Engineer: What surface does this nanobody cover?

Analyst: A patch of helices and adjoining loops on the anti-sigma factor antagonist from Peptostreptococcus.

Engineer: The target sequence is: MSFGINSAYENDQQVWNVGLSGELDLSCSEELRMELNNNIESNLSDINIDMSKLKYIDSTGVGVIVGIMKNLRSKGKDIKILNARDNVKKIFNITGLDQIIKMEG

The starting nanobody, numbered sequentially, is: QLQLQESGPGLVKPSETLSLTCTVSGGSVSDGNYIWGWIRQPPGKGLEWIGHIIAVEFAKYEPSLENRVTISVDTSKNQFSLKLSSVTAADTAVYYCARESLRDDSVHRGQGTLVTVSS

Predicted complex (target, then binder):
């Protein structure tokens, strides 16, 4: 299953809604990083990442999320993870990131 | 095929820093599918998780040790290491390095190395 990313800016809420699907690993981590940084450059806003269709994430993918979080927080914005499946939630717990990134659903 | 080998001094004086290295062969410390960690077994007691590191950057430690422990990676040597500062006799244990898979939860451990904290 190939990695997919879909971004949409919500003007009313002033937020980026980003959906992830497939598996996020080294092969697609740069694509995600570039997409999210481009979103920040075009409209500096909070980012919600919907992981409901994401089947797996490795440590390189976690690293991208942390890098974006740091970028956003340095500019007064934040990132939030939505609807992560149990196996993805476990990886965030193992890395300790569930303690520093808001996770909902 | 995968081999984890602990190395370092077997005797450490109280108040000093315990330092161990795990040399990885048959795998890569940079492989993002795995986490690399340290566990220990004090004499007569069960296994105790110390911490782990993921992709050279993201470390998580046992809370009671957090202010004394550092785990780091040297990708050029394909090694990861443990430093535990301000040791006491309570830190005497057999120390094991380990690899855990994020994909299937399999765990591989080294053979372990005894570290004694003594004057």
């Amino acid at each position: 299953m190939s990695f997919g990313i879909n971004s949409a800016y919500e003007n009313d809420q002033q937020v980026w809604n980003v959906g992830l699907s497939g598996e996020l690993d080294l092969s697609c981590s740069e694509e995600l990083r570039m997409e999210l940084n481009n979103n920040i450059e075009s409209n500096l806003s909070d980012i919600n990442i919907d992981m409901s269709k994401l089947k797996y994430i490795d440590s390189t993918g976690v690293g991208v999320i942390v890098g974006i979080m740091k970028n956003l927080r340095s500019k007064g914005k934040d990132i939030k993870i939505l609807n992560a499946r149990d196996n993805v939630k476990k990886i965030f717990n193992i890395t300790g990131l569930d303690q520093i990134i808001k996770m909902e659903g | 095929q995968l081999q984890l080998q602990e190395s370092g001094p077997g005797l450490v004086k109280p108040s000093e820093t315990l330092s161990l290295t795990c040399t990885v062969s048959g795998g890569s410390v940079s492989d993002g599918n795995y986490i690399w960690g340290w566990i220990r077994q004090p004499p007569g007691k069960g296994l105790e998780w110390i911490g782990h590191i993921i992709a050279v950057e993201f470390a998580k430690y046992e809370p009671s040790l957090e202010n004394r422990v550092t785990i780091s990676v040297d990708t050029s040597k394909n090694q990861f290491s443990l430093k535990l500062s301000s040791v006491t006799a309570a830190d005497t244990a057999v120390y094991y390095c380990a690899r855990e898979s994020l994909r299937d939860d399999s765990v591989h451990r080294g053979q372990g190395t005894l570290v004694t904290v003594s004057s």

Analyst: Every structure and binding effect here comes from computation, not measurement.

Engineer: What does A55G/R103Y do?

Analyst: Binder Ala55 rests against target Ser59, while binder Arg103 forms a salt bridge with target Glu23 and lies against Tyr56. The pair is predicted to weaken binding. Gly55 only grazes the serine, Tyr103 keeps the tyrosine contact without the bridge, and the binder shifts. Either mutation could be responsible.

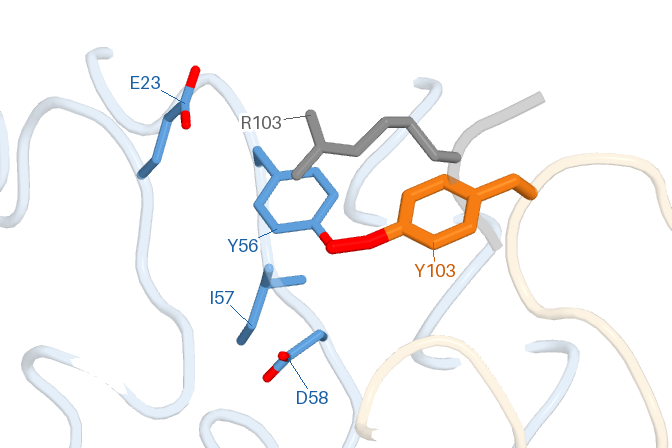
R103Y, with the old side chain gray, the new one orange, and target Glu23, Tyr56, Ile57 and Asp58 blue. Dashes in these pictures mark polar contacts in a single prediction; the text goes by what most predictions agree on, which may be fewer bonds.

Engineer: And F58Q?

Analyst: Binder Phe58, in CDR2, covers target Val62, Gly63 and Val66. Computed binding stays about level, so the starting design remains. Glutamine merely brushes target Val66, Thr95 and Ile100, which leaves the tolerance unexplained.

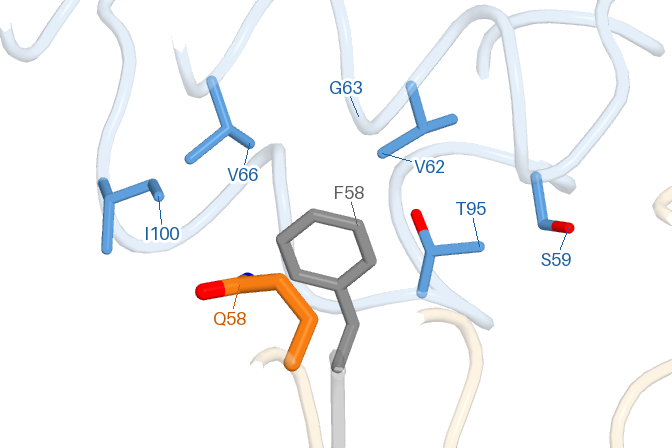
F58Q near target Val62, Gly63, Val66 and Thr95.

Engineer: What about R103K?

Analyst: It replaces the CDR3 arginine touching target Glu23 and Tyr56, and underperforms in silico. No reliable pose emerges. Lysine keeps the charge, so arginine's reach or flat head may matter.

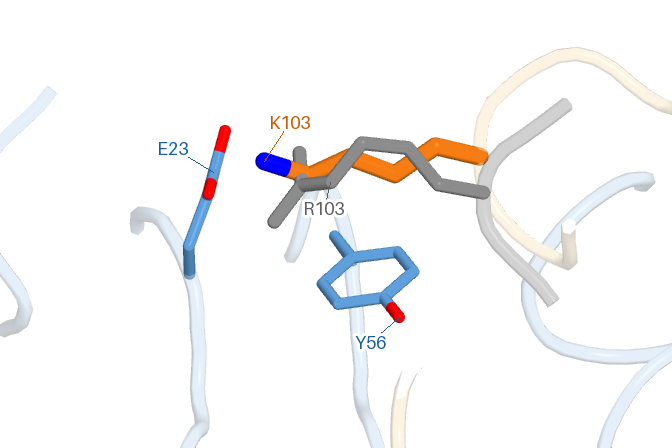
R103K beside target Glu23 and Tyr56.

Engineer: N33L?

Analyst: Binder Asn33, in CDR1, hydrogen-bonds to target Tyr56. Computed binding goes down sharply. The binder's placement is uncertain, but leucine's inability to make that bond is a plausible cause.

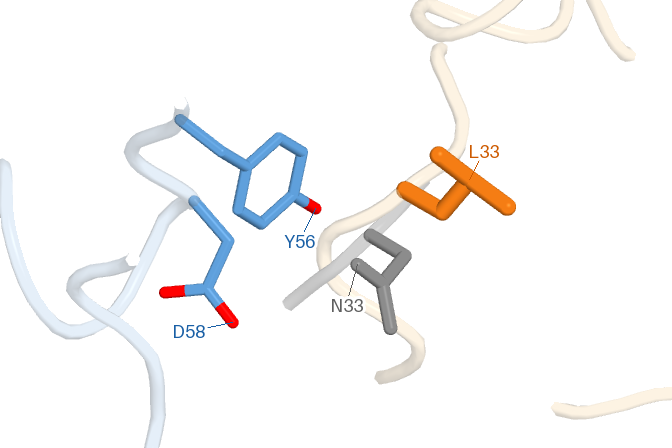
N33L beside target Tyr56 and Asp58.

Engineer: How does K60L fare?

Analyst: Binder Lys60, in CDR2, hydrogen-bonds to the backbone of target Asn93 and touches Gly96. The mutation is predicted to strengthen binding, giving the best design so far. Leu60 meets target Gly96 and Leu97, while binder His52 moves from target Ile94 to Thr95, which binder Ile35 also reaches. A nonpolar side chain probably suits this patch better.

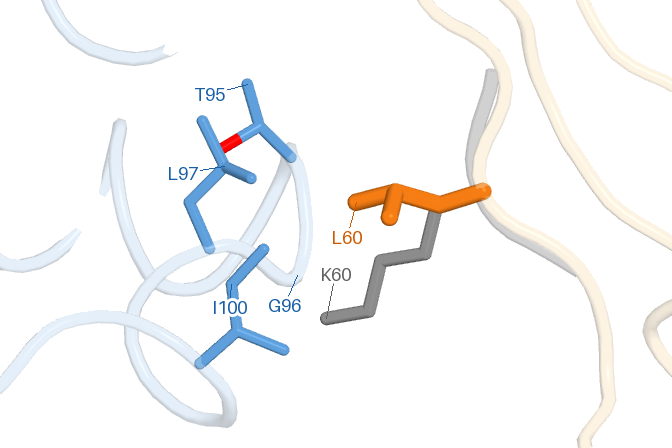
K60L near target Thr95, Gly96 and Leu97, with the old binder laid onto the new pose.

Engineer: From there, L60K/R103Y?

Analyst: Binder Leu60 touches target Gly96 and Leu97; binder Arg103 holds target Glu23 and Tyr56. This variant is expected to be a much weaker binder. It has no dependable pose, perhaps because it gives up both the leucine and the salt bridge.

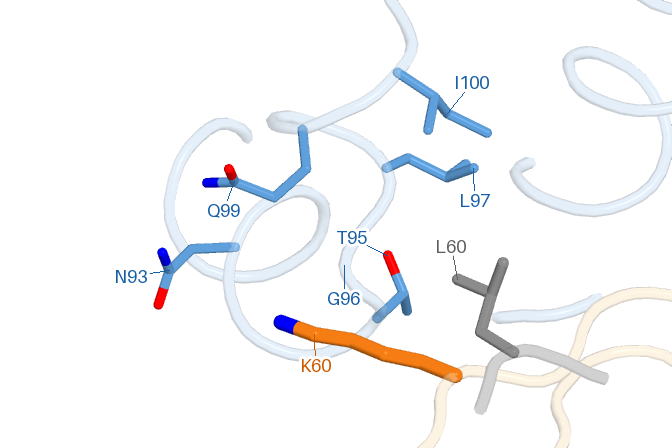
L60K near target Asn93, Gly96 and Leu97.

Engineer: What does F58Q do with Leu60 in place?

Analyst: Binder Phe58 now lies against target Gly63, Val66 and Lys70. Computed binding goes down. Glutamine keeps the first two contacts and hydrogen-bonds to the lysine, but binder Leu60 loses target Leu97, which may outweigh the new bond.

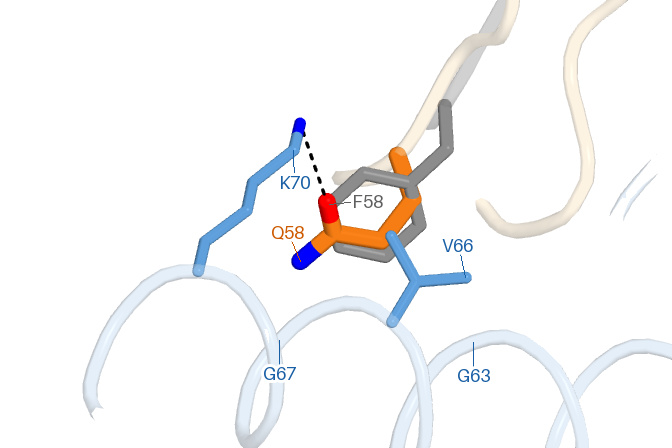
F58Q beside target Gly63, Val66 and Lys70.

Engineer: And L102Y?

Analyst: Binder Leu102, in CDR3, sits among target Asp58, Ser59, Ile91 and Ile94. Tyrosine is predicted to weaken binding greatly. No trustworthy pose results; the larger, polar-tipped ring may not fit.

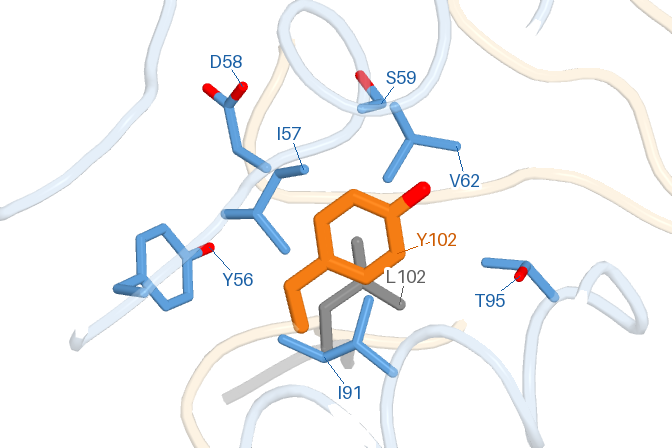
L102Y among target Tyr56, Asp58, Ser59 and Ile91.

Engineer: D31S?

Analyst: Binder Asp31, in CDR1, only skims target Ser59. The variant underperforms in silico. Serine makes the same faint contact, so the contacts offer no explanation.

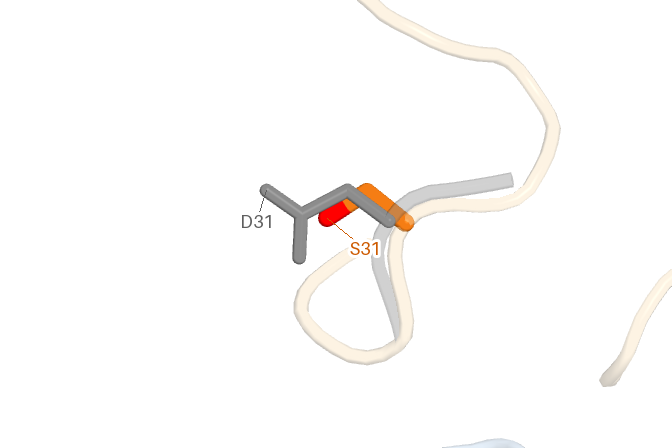
D31S, with no target residue close enough to draw.

Engineer: What about R103Y/D105T?

Analyst: Binder Arg103 engages target Glu23 and Tyr56, while binder Asp105 pairs with target Lys90 and touches Ile94. Computed binding goes down. Tyr103 finds no lasting contact, and Thr105 just reaches the isoleucine. Losing two salt bridges probably hurts, though their shares cannot be separated.

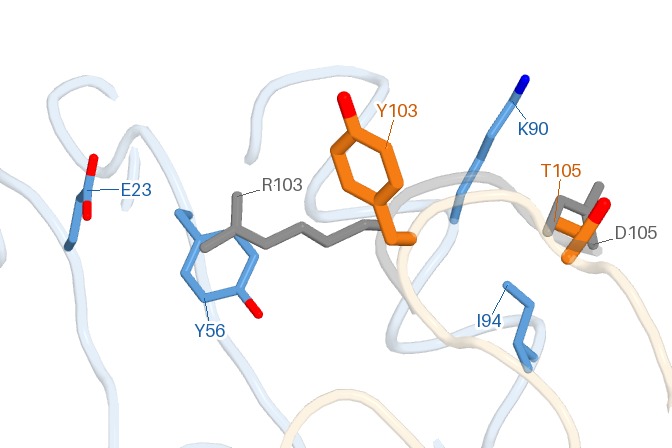
R103Y/D105T near target Glu23, Tyr56, Lys90 and Ile94.

Engineer: And F58G?

Analyst: It removes the binder ring lying on target Gly63, Val66 and Lys70. A far weaker binder is expected. Glycine holds no stable contact, and binder Ile54, Leu60 and Asp105 each lose some packing, suggesting that this side chain steadies the wider interface.

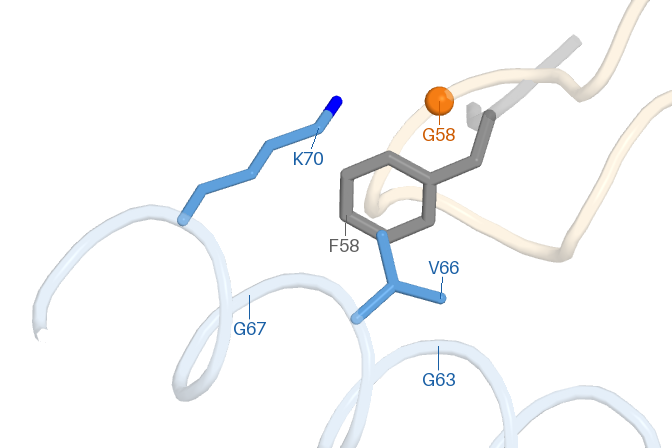
F58G beside target Gly63, Val66 and Lys70.

Engineer: How does G32H/R103Y do?

Analyst: Binder Gly32, in CDR1, hydrogen-bonds through its backbone to target Ser59; binder Arg103 contacts target Glu23 and Tyr56. The pair underperforms badly in silico. His32 keeps the backbone bonds and adds target Leu26, Asp58 and Thr60. Tyr103 hydrogen-bonds to target Tyr56 and the Ile57 backbone, and touches Ile91. However, the Glu23 bridge disappears, and binder Leu102 and Asp105 lose target Ile94. Those losses may outweigh the additions.

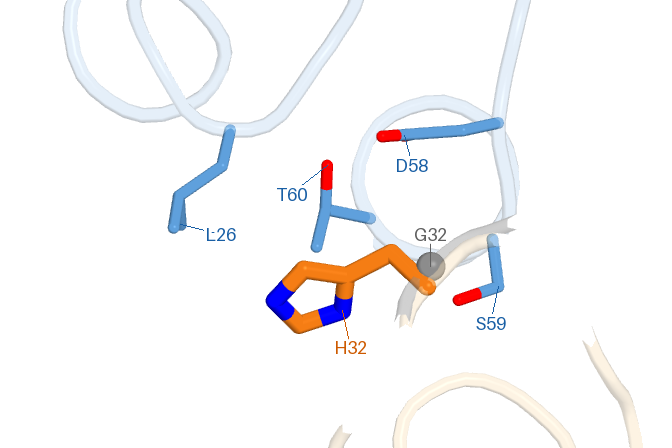
G32H among target Leu26, Asp58, Ser59 and Thr60.

Engineer: G32L alone?

Analyst: It replaces the same glycine bonded to target Ser59. Computed binding goes down steeply, with no reliable pose. This close backbone approach may depend on glycine's small size or flexibility.

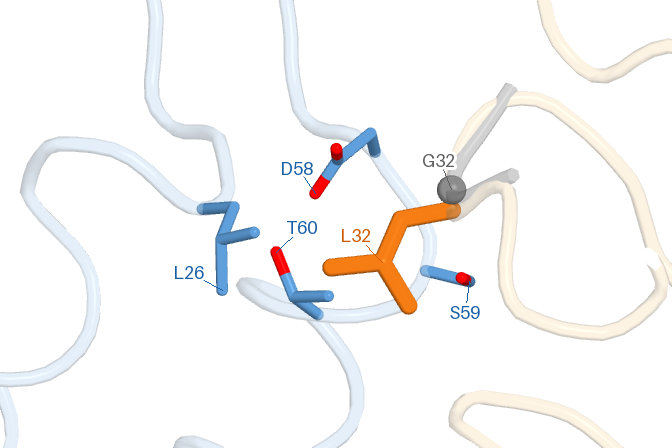
G32L near target Leu26, Asp58, Ser59 and Thr60, with the variant laid onto the earlier design's pose.

Engineer: What about F58D?

Analyst: Binder Phe58 still covers target Gly63, Val66 and Lys70. Aspartate is predicted to weaken binding. It forms a salt bridge with that lysine, but the ring's packing goes, and binder Leu60 and Asp105 lose target Leu97 and Ile94, respectively. The charge pair apparently cannot compensate.

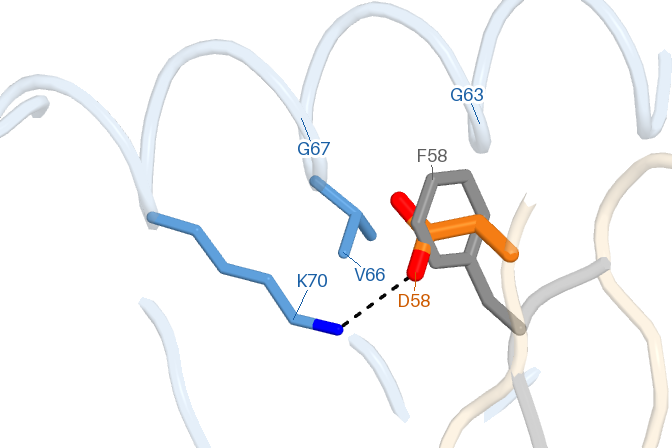
F58D beside target Gly63, Val66 and Lys70.

Engineer: And I54T?

Analyst: Binder Ile54, in CDR2, touches target Ser59, Val62, Thr95 and Leu97. The variant outperforms in silico, so K60L/I54T becomes the best design so far. Thr54 keeps only the serine and threonine contacts. The binder shifts, returning its His52 to the backbone of target Ile94 and bringing its Val56 against target Ser59. The smaller side chain may allow better seating.

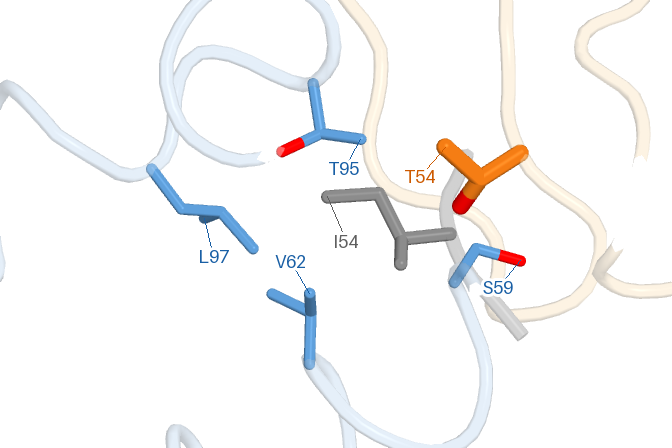
I54T among target Ser59, Val62, Thr95 and Leu97.

Engineer: What does F58Q/D105W do?

Analyst: Binder Phe58 now touches target Gly63, Val66 and Leu97, and binder Asp105 pairs with target Lys90. Computed binding goes up, and both mutations are kept. Gln58 hydrogen-bonds to the backbone of target Ser59 and meets Val62, while Trp105 lies across target Lys90, Ile91 and Ile94. Broad nonpolar contact may repay the lost salt bridge, but neither mutation appears alone on this background, so neither earns sole credit.

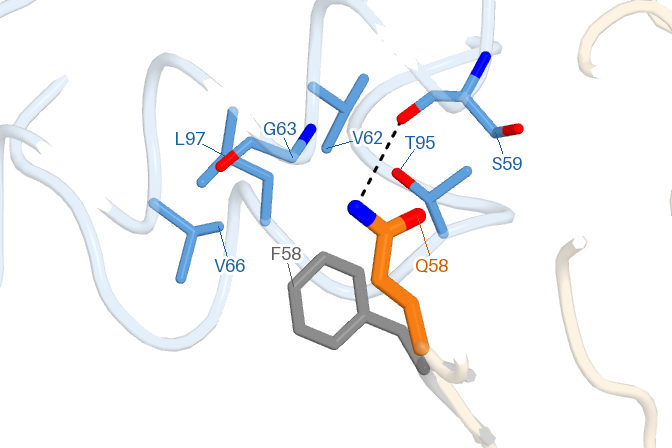
F58Q near target Ser59, Val62, Gly63 and Val66.

Engineer: Which design is best overall?

Analyst: I54T/F58Q/K60L/D105W, which has a confidently modelled interface and is expected to be a far stronger binder than the start. Its sequence is: QLQLQESGPGLVKPSETLSLTCTVSGGSVSDGNYIWGWIRQPPGKGLEWIGHITAVEQALYEPSLENRVTISVDTSKNQFSLKLSSVTAADTAVYYCARESLRDWSVHRGQGTLVTVSS

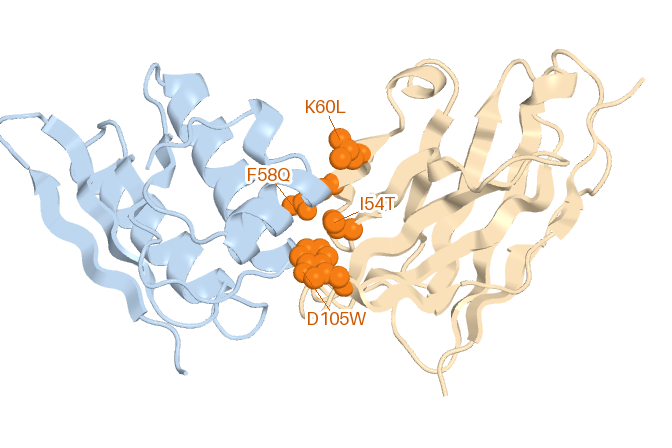
The final complex, with the target pale blue, the binder pale orange, and side chains that differ from the start as orange spheres.

Engineer: So what does this target want from a binder?

Analyst: The predictions favor keeping binder Gly32 for backbone bonds to target Ser59, and binder Asn33 for a hydrogen bond to target Tyr56. In CDR3, they favor aliphatic Leu102 against target Ile91, and Arg103 reaching target Glu23. Binder Ile35 and His52 also hold target Ile94, though no variant replaces them.

In CDR2, they favor a small threonine at 54 and leucine over lysine at 60, although Leu60 is not among the final contacts. Glutamine at 58 is favored only in the company of Thr54 and a broad, aromatic Trp105.

They argue against bulk at binder position 32, leucine at 33, tyrosine at 102, lysine at 103, serine at 31, and glycine or aspartate at 58. Every pair containing R103Y also underperforms in silico, even when it adds new contacts.